Biochemist: How does a small protein grip a site that combines an exposed strand, a partly greasy helix and an acidic loop? The target is a RiboL-PSP-HEPN domain-containing protein from Methanosarcina acetivorans.

Target sequence: MVHNLPYKITLIDARASVDTLNQTIEWLHQGYLAQKWYMIVKRFDEAEKLLLSDNSNSDENQIHPNINNAIIMVYSALEEALSLKKISLNLQSNDCENVFSNVELLAAHGINVRSNAWEKLTSMRNRMVHGTNLGNTNTKIESLNFLLPDLRTVLKMLNPLDLEIEEISYAKVSIDVV

Starting minibinder, our first baseline: MSLRINVYFFDPERLEKFKAEIGLDPDDIEVISDHHVRIDFTELPPPDTILRILAAAFGLRRR

Structural biologist: It has to satisfy backbone hydrogen bonds, nonpolar surface and charge together. Every structure and binding outcome here is computed, and none is measured.

Biochemist: Binder Arg4 and Phe10 pair backbones with target Asp176 and Tyr170, and binder Arg62 rests on target Leu163. Would a design with R4Y, F10Q and R62I beat the baseline?

Structural biologist: Probably not; it is predicted to fall short. No reliable pose emerges, so the cause is unclear.

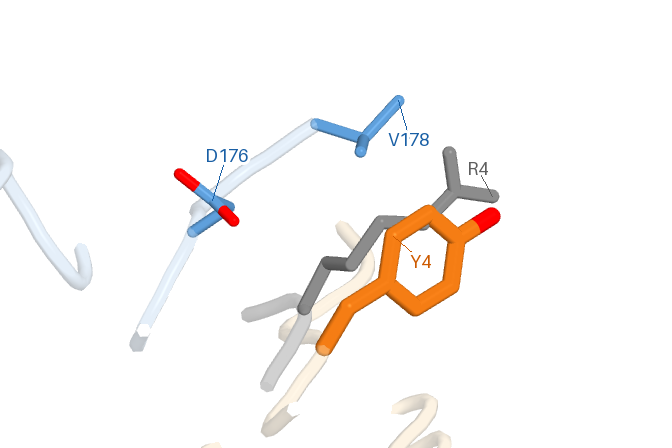
R4Y near target Asp176 and Val178, with old side chains gray, new ones orange and target residues blue. These views use one predicted model apiece and draw its polar contacts as dashes; only those that persist from model to model count as bonds in the text.

Biochemist: Binder Ala55 touches target Trp27, Ala57 hydrogen-bonds through its backbone to target Ser169, and Leu60 nestles among target Gln30, Ala34, Leu163 and Ile165. Do A55T, A57S and L60E improve or spoil binding?

Structural biologist: They spoil it in the prediction, leaving no dependable pose. Glutamate may suit that largely nonpolar pocket poorly.

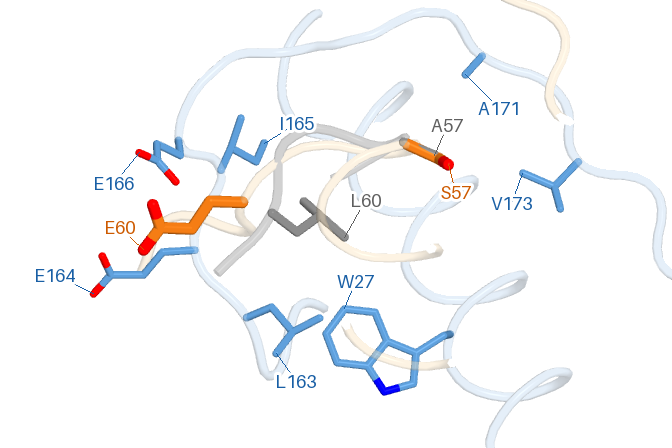
L60E and A57S, laid onto the earlier pose, near target Trp27, Leu163 and Ile165.

Biochemist: Leu51 and Ala55, on the binder's second helix, both contact target Trp27. After L51R and A55L, is binding more or less avid?

Structural biologist: Far more avid, by prediction, and this becomes the baseline. Binder Arg51 keeps the Trp27 contact, Ile50 joins it, and Leu55 grazes target Leu163. Arginine can lie favorably against an aromatic ring, and leucine may fill space, but their contributions aren't separated.

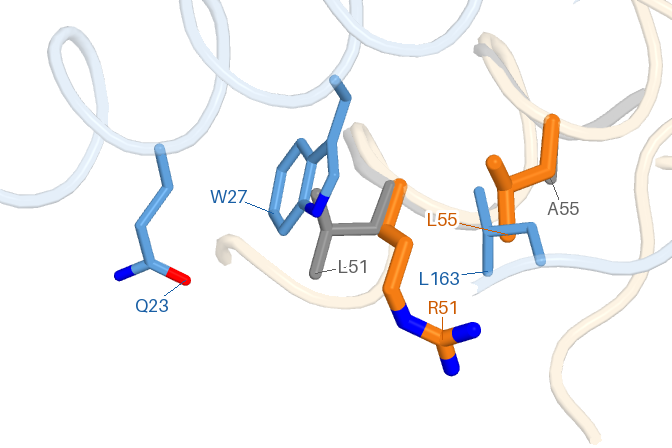
L51R and A55L near target Gln23, Trp27 and Leu163.

Biochemist: On that helix, Pro47 touches target Thr20, and Ile50 touches target Thr24 and Trp27. Do P47S and I50V bind more tightly?

Structural biologist: No, predicted binding is weaker. Binder Ser47 hydrogen-bonds to target Gln23 and Val50 keeps its partners, but smaller side chains may bury less surface.

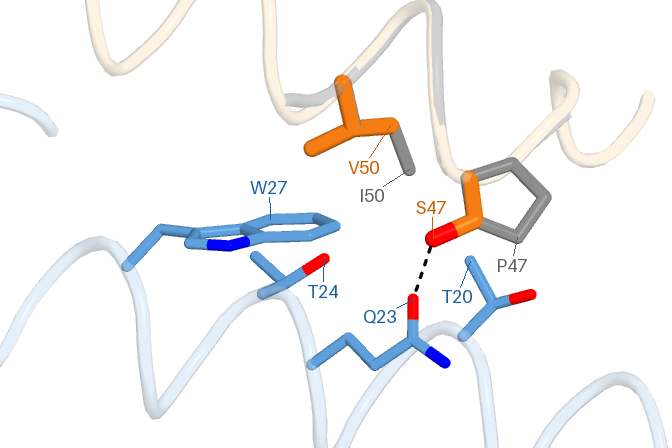
I50V and P47S near target Thr20, Gln23, Thr24 and Trp27.

Biochemist: Binder Tyr8 pairs with and leans on target Lys172, while Gly59, in the tail, pairs backbones with target Glu166 and Glu167. Is binding lost with Y8F and G59D?

Structural biologist: Yes, predicted binding declines sharply, and the pose is uncertain. Aspartate beside those glutamates could be repelled.

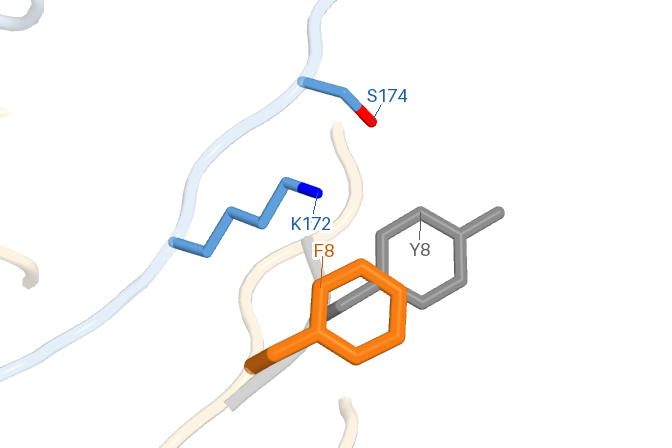
Y8F near target Lys172 and Ser174.

Biochemist: Would G59R and R62W make the binder better, given Gly59's backbone pairing and Arg62's contact with target Leu163?

Structural biologist: Probably not; it looks far worse. Binder Arg59 finds no stable partner, Trp62 lands on target Val178, and the helix loses contacts. A positive charge fares badly too, so perhaps the tail needs glycine's small size or backbone freedom.

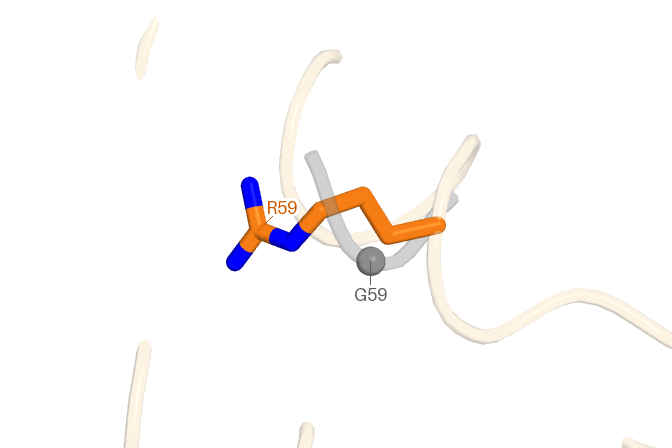
G59R, with the old binder laid onto the new pose and no target residue close enough to draw.

Biochemist: Binder Arg4 pairs with target Asp176, Phe10 now lacks a steady partner, and Pro47 touches target Thr20. Would R4L, F10E and P47M beat the baseline?

Structural biologist: Most likely, yes, and all are carried forward. Binder Leu4 keeps the backbone pairing, Glu10 brushes target Tyr170, and Met47 spans target Thr20, Gln23 and Trp27. Methionine's reach may help, though it isn't tested alone.

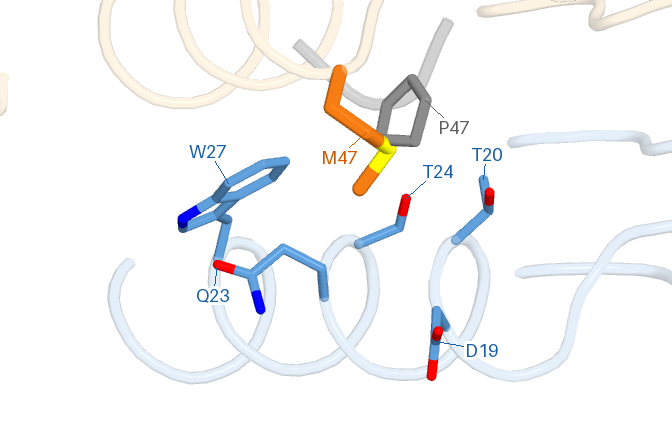
P47M near target Thr20, Gln23 and Trp27.

Biochemist: Take that Met47, the backbone-paired Gly59, and binder Arg63, which lies against target Glu164. Do M47H, G59H and R63Y help or harm?

Structural biologist: They are predicted to harm binding greatly, with no trustworthy pose. Losing the glycine is again a suspect.

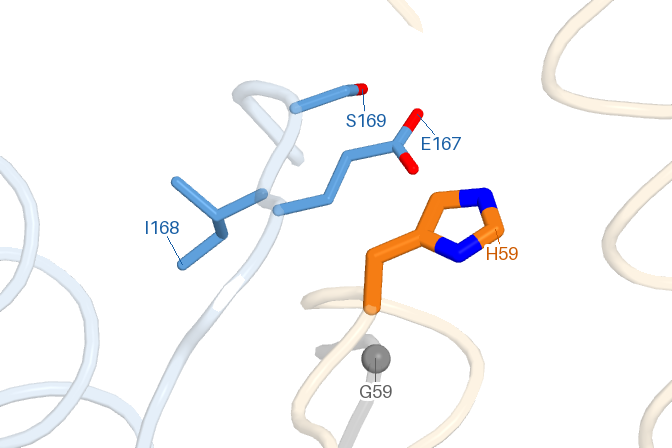
G59H near target Glu167, Ile168 and Ser169.

Biochemist: Binder Leu4 pairs with target Asp176, Leu55 grazes target Leu163, and Phe58 sits among target Pro6, Leu28, Gly31, Gln35 and Val173. Is binding more or less avid after L4I, L55V and F58N?

Structural biologist: Much less avid, the prediction suggests, and no clear pose forms. Small, polar asparagine probably cannot fill the ring's pocket.

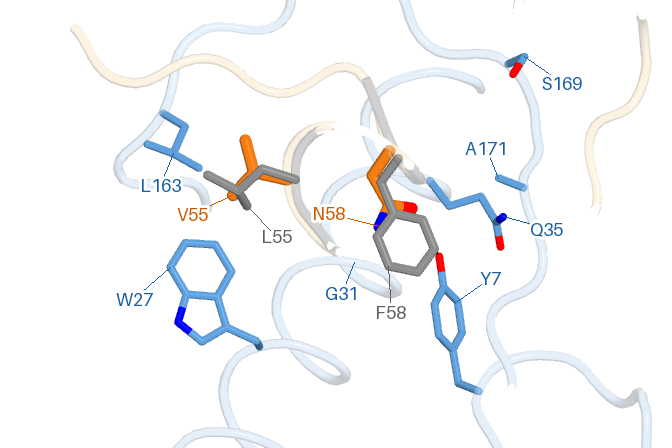
F58N and L55V near target Trp27, Gly31, Gln35 and Leu163.

Biochemist: Binder Lys17 and Arg61 form salt bridges with target Glu167 and Glu164, respectively. Do K17R and R61K tighten binding?

Structural biologist: No, predicted binding is essentially unchanged, so the baseline stays. Binder Arg17 keeps its bridge; Lys61 loses its own but retains backbone pairing and packing. That bridge may be dispensable.

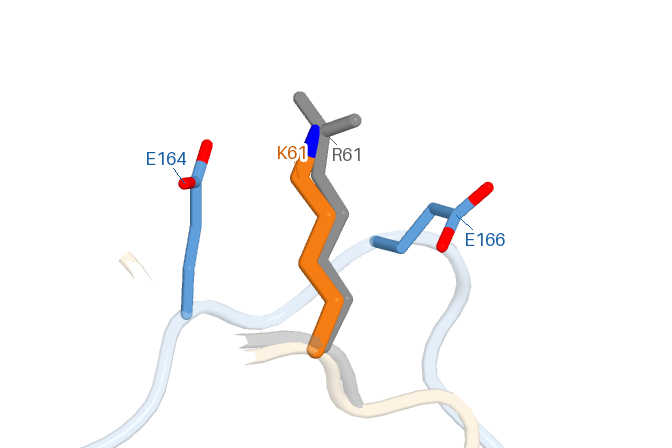
R61K near target Glu164 and Glu166.

Biochemist: Binder Tyr8 lies on target Lys172, Leu60 fills its pocket by target Ile165, and Arg62 touches target Leu163. Is binding lost with Y8D, L60H and R62W?

Structural biologist: Yes, it is expected to drop steeply, without a credible pose. A polar replacement for Leu60 is again a possible cause.

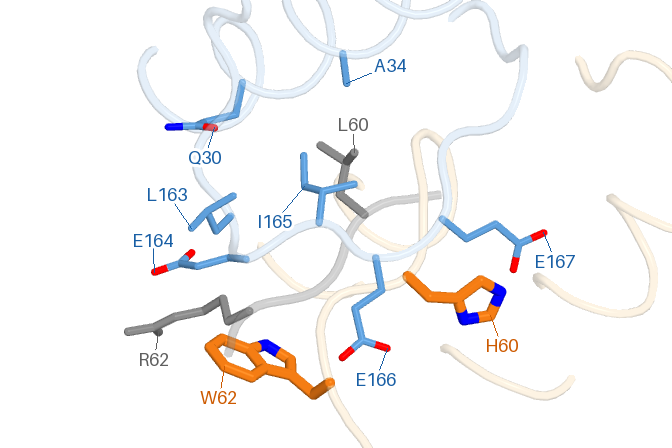
L60H and R62W near target Gln30, Ala34, Leu163 and Ile165.

Biochemist: Binder Ile50 touches target Trp27, while Arg61 and Arg63 engage target Glu164. Would I50L, R61M and R63Q make it better?

Structural biologist: Probably not; it looks much worse. None of the new residues holds a steady contact. Stripping positive charge from beside the acidic loop may loosen the tail.

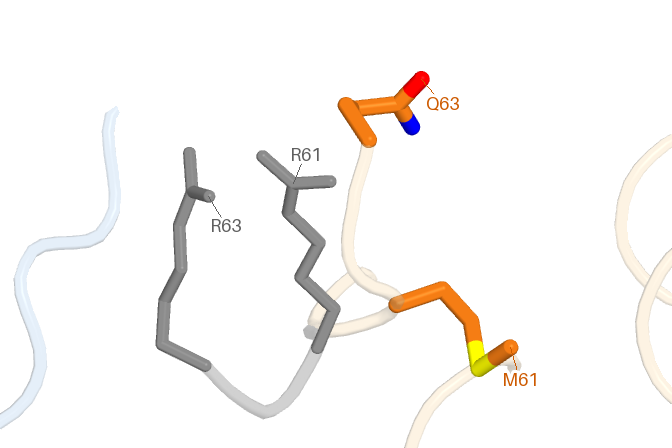
R61M and R63Q, with the old binder laid onto the new pose and no target residue close enough to draw.

Biochemist: Binder Met1 touches target Arg15 and Ala16, Leu3 touches target Ile175 and Val177, and Tyr8 still lies on target Lys172. Would M1S, L3M and Y8H beat the baseline?

Structural biologist: Most likely, yes, making this the new baseline. Binder Ser1 skims target Val178, Met3 keeps Ile175, and His8 keeps only the backbone pairing. Those changes don't explain the gain, though added packing by binder Glu10, Phe58 and Arg61 might.

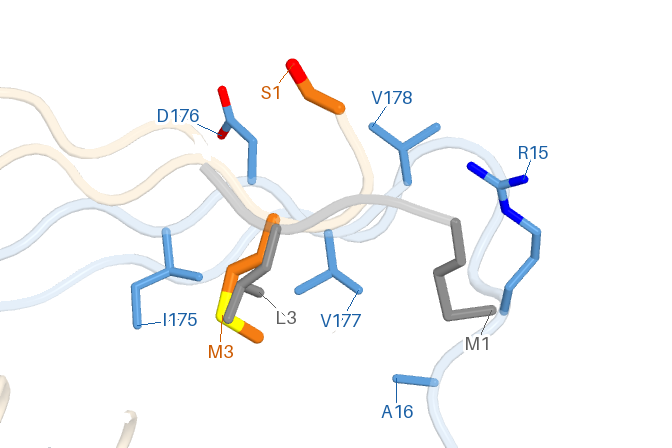
L3M and M1S near target Arg15, Ala16, Ile175 and Val177.

Biochemist: Binder Leu54 sits among target Thr24, Trp27, Leu28 and Ile175, Arg61 bridges to target Glu164, and Arg62 only brushes that loop. Do L54Y, R61Y and R62I improve or spoil binding?

Structural biologist: They spoil it badly in the model, and the pose is unresolved. Tyrosine may overfill the leucine's niche, and the tail loses charge too.

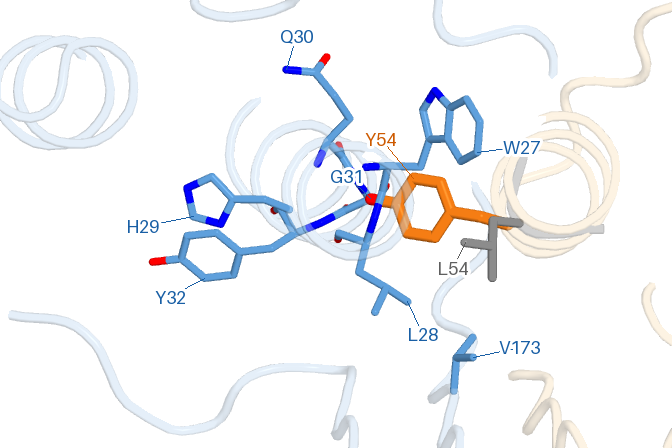
L54Y, laid onto the earlier pose, near target Trp27, Leu28 and Val173.

Biochemist: With the same Leu54 and Arg61 contacts, and binder Ala57 bonded to target Ser169, is binding more or less avid after L54M, A57H and R61N?

Structural biologist: Far less avid, it is predicted, again without a settled pose. Crowding or lost charge could each be responsible.

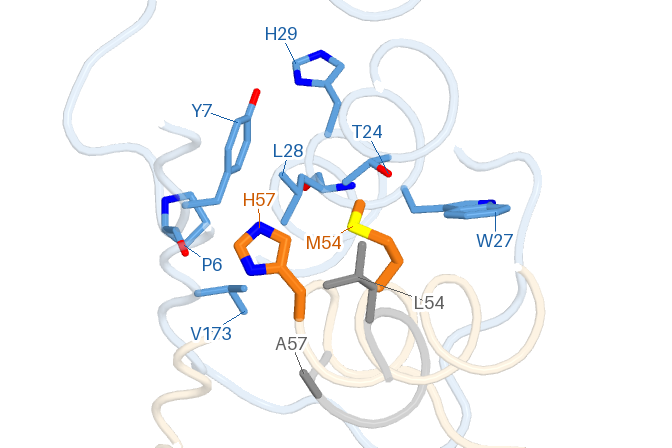
L54M and A57H, laid onto the earlier pose, near target Pro6, Trp27 and Leu28.

Biochemist: Binder Ile50 and Arg51 both touch target Trp27, and Arg62 brushes target Leu163 and Glu164. Do I50V, R51Q and R62M bind more tightly?

Structural biologist: No, computed binding is about the same, and the baseline stays. Binder Val50 and Gln51 still touch Trp27, and Met62 rests on Leu163. So arginine at 51 seems optional, and the earlier loss with I50V may owe more to P47S.

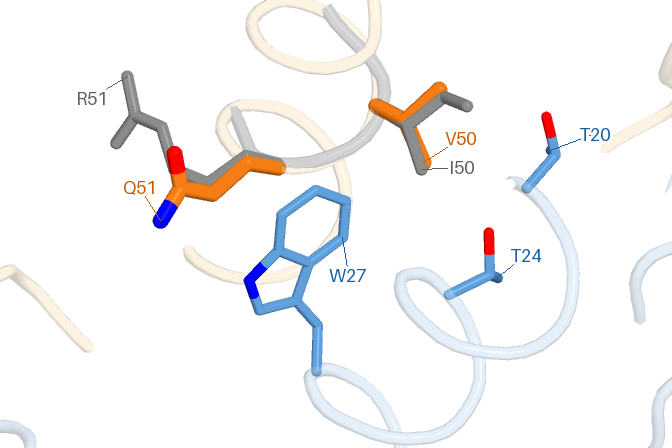
I50V and R51Q near target Thr20, Thr24 and Trp27.

Biochemist: Which design is best overall?

Structural biologist: The one carrying M1S, L3M, R4L, Y8H, F10E, P47M, L51R and A55L, predicted to bind far better than the start, with a confident interface.

Its sequence: SSMLINVHFEDPERLEKFKAEIGLDPDDIEVISDHHVRIDFTELPPMDTIRRILLAAFGLRRR

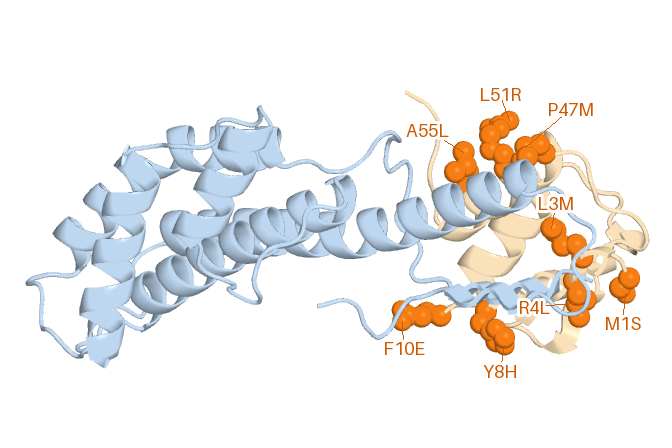
The whole final complex, target pale blue and binder pale orange, with side chains that differ from the start as orange spheres.

Biochemist: What does this target want from a binder?

Structural biologist: The swaps come in groups, so individual roles are inferred. The predictions favor a strand, binder residues 2 to 8, paired with target Lys172 through Val178, with nonpolar side chains at 3, 5 and 7. Around target Trp27 and Leu28, they favor binder Met47, a branched nonpolar residue at 50, a long side chain at 51, leucines at 54 and 55, and Phe58. Along the acidic loop, they favor binder Ala57, Gly59, Leu60 and positive residues at 14, 17, 61 and 63. They argue against replacing Gly59, putting polar groups at 58 or 60, crowding 54 or 57, and removing the charge at 61.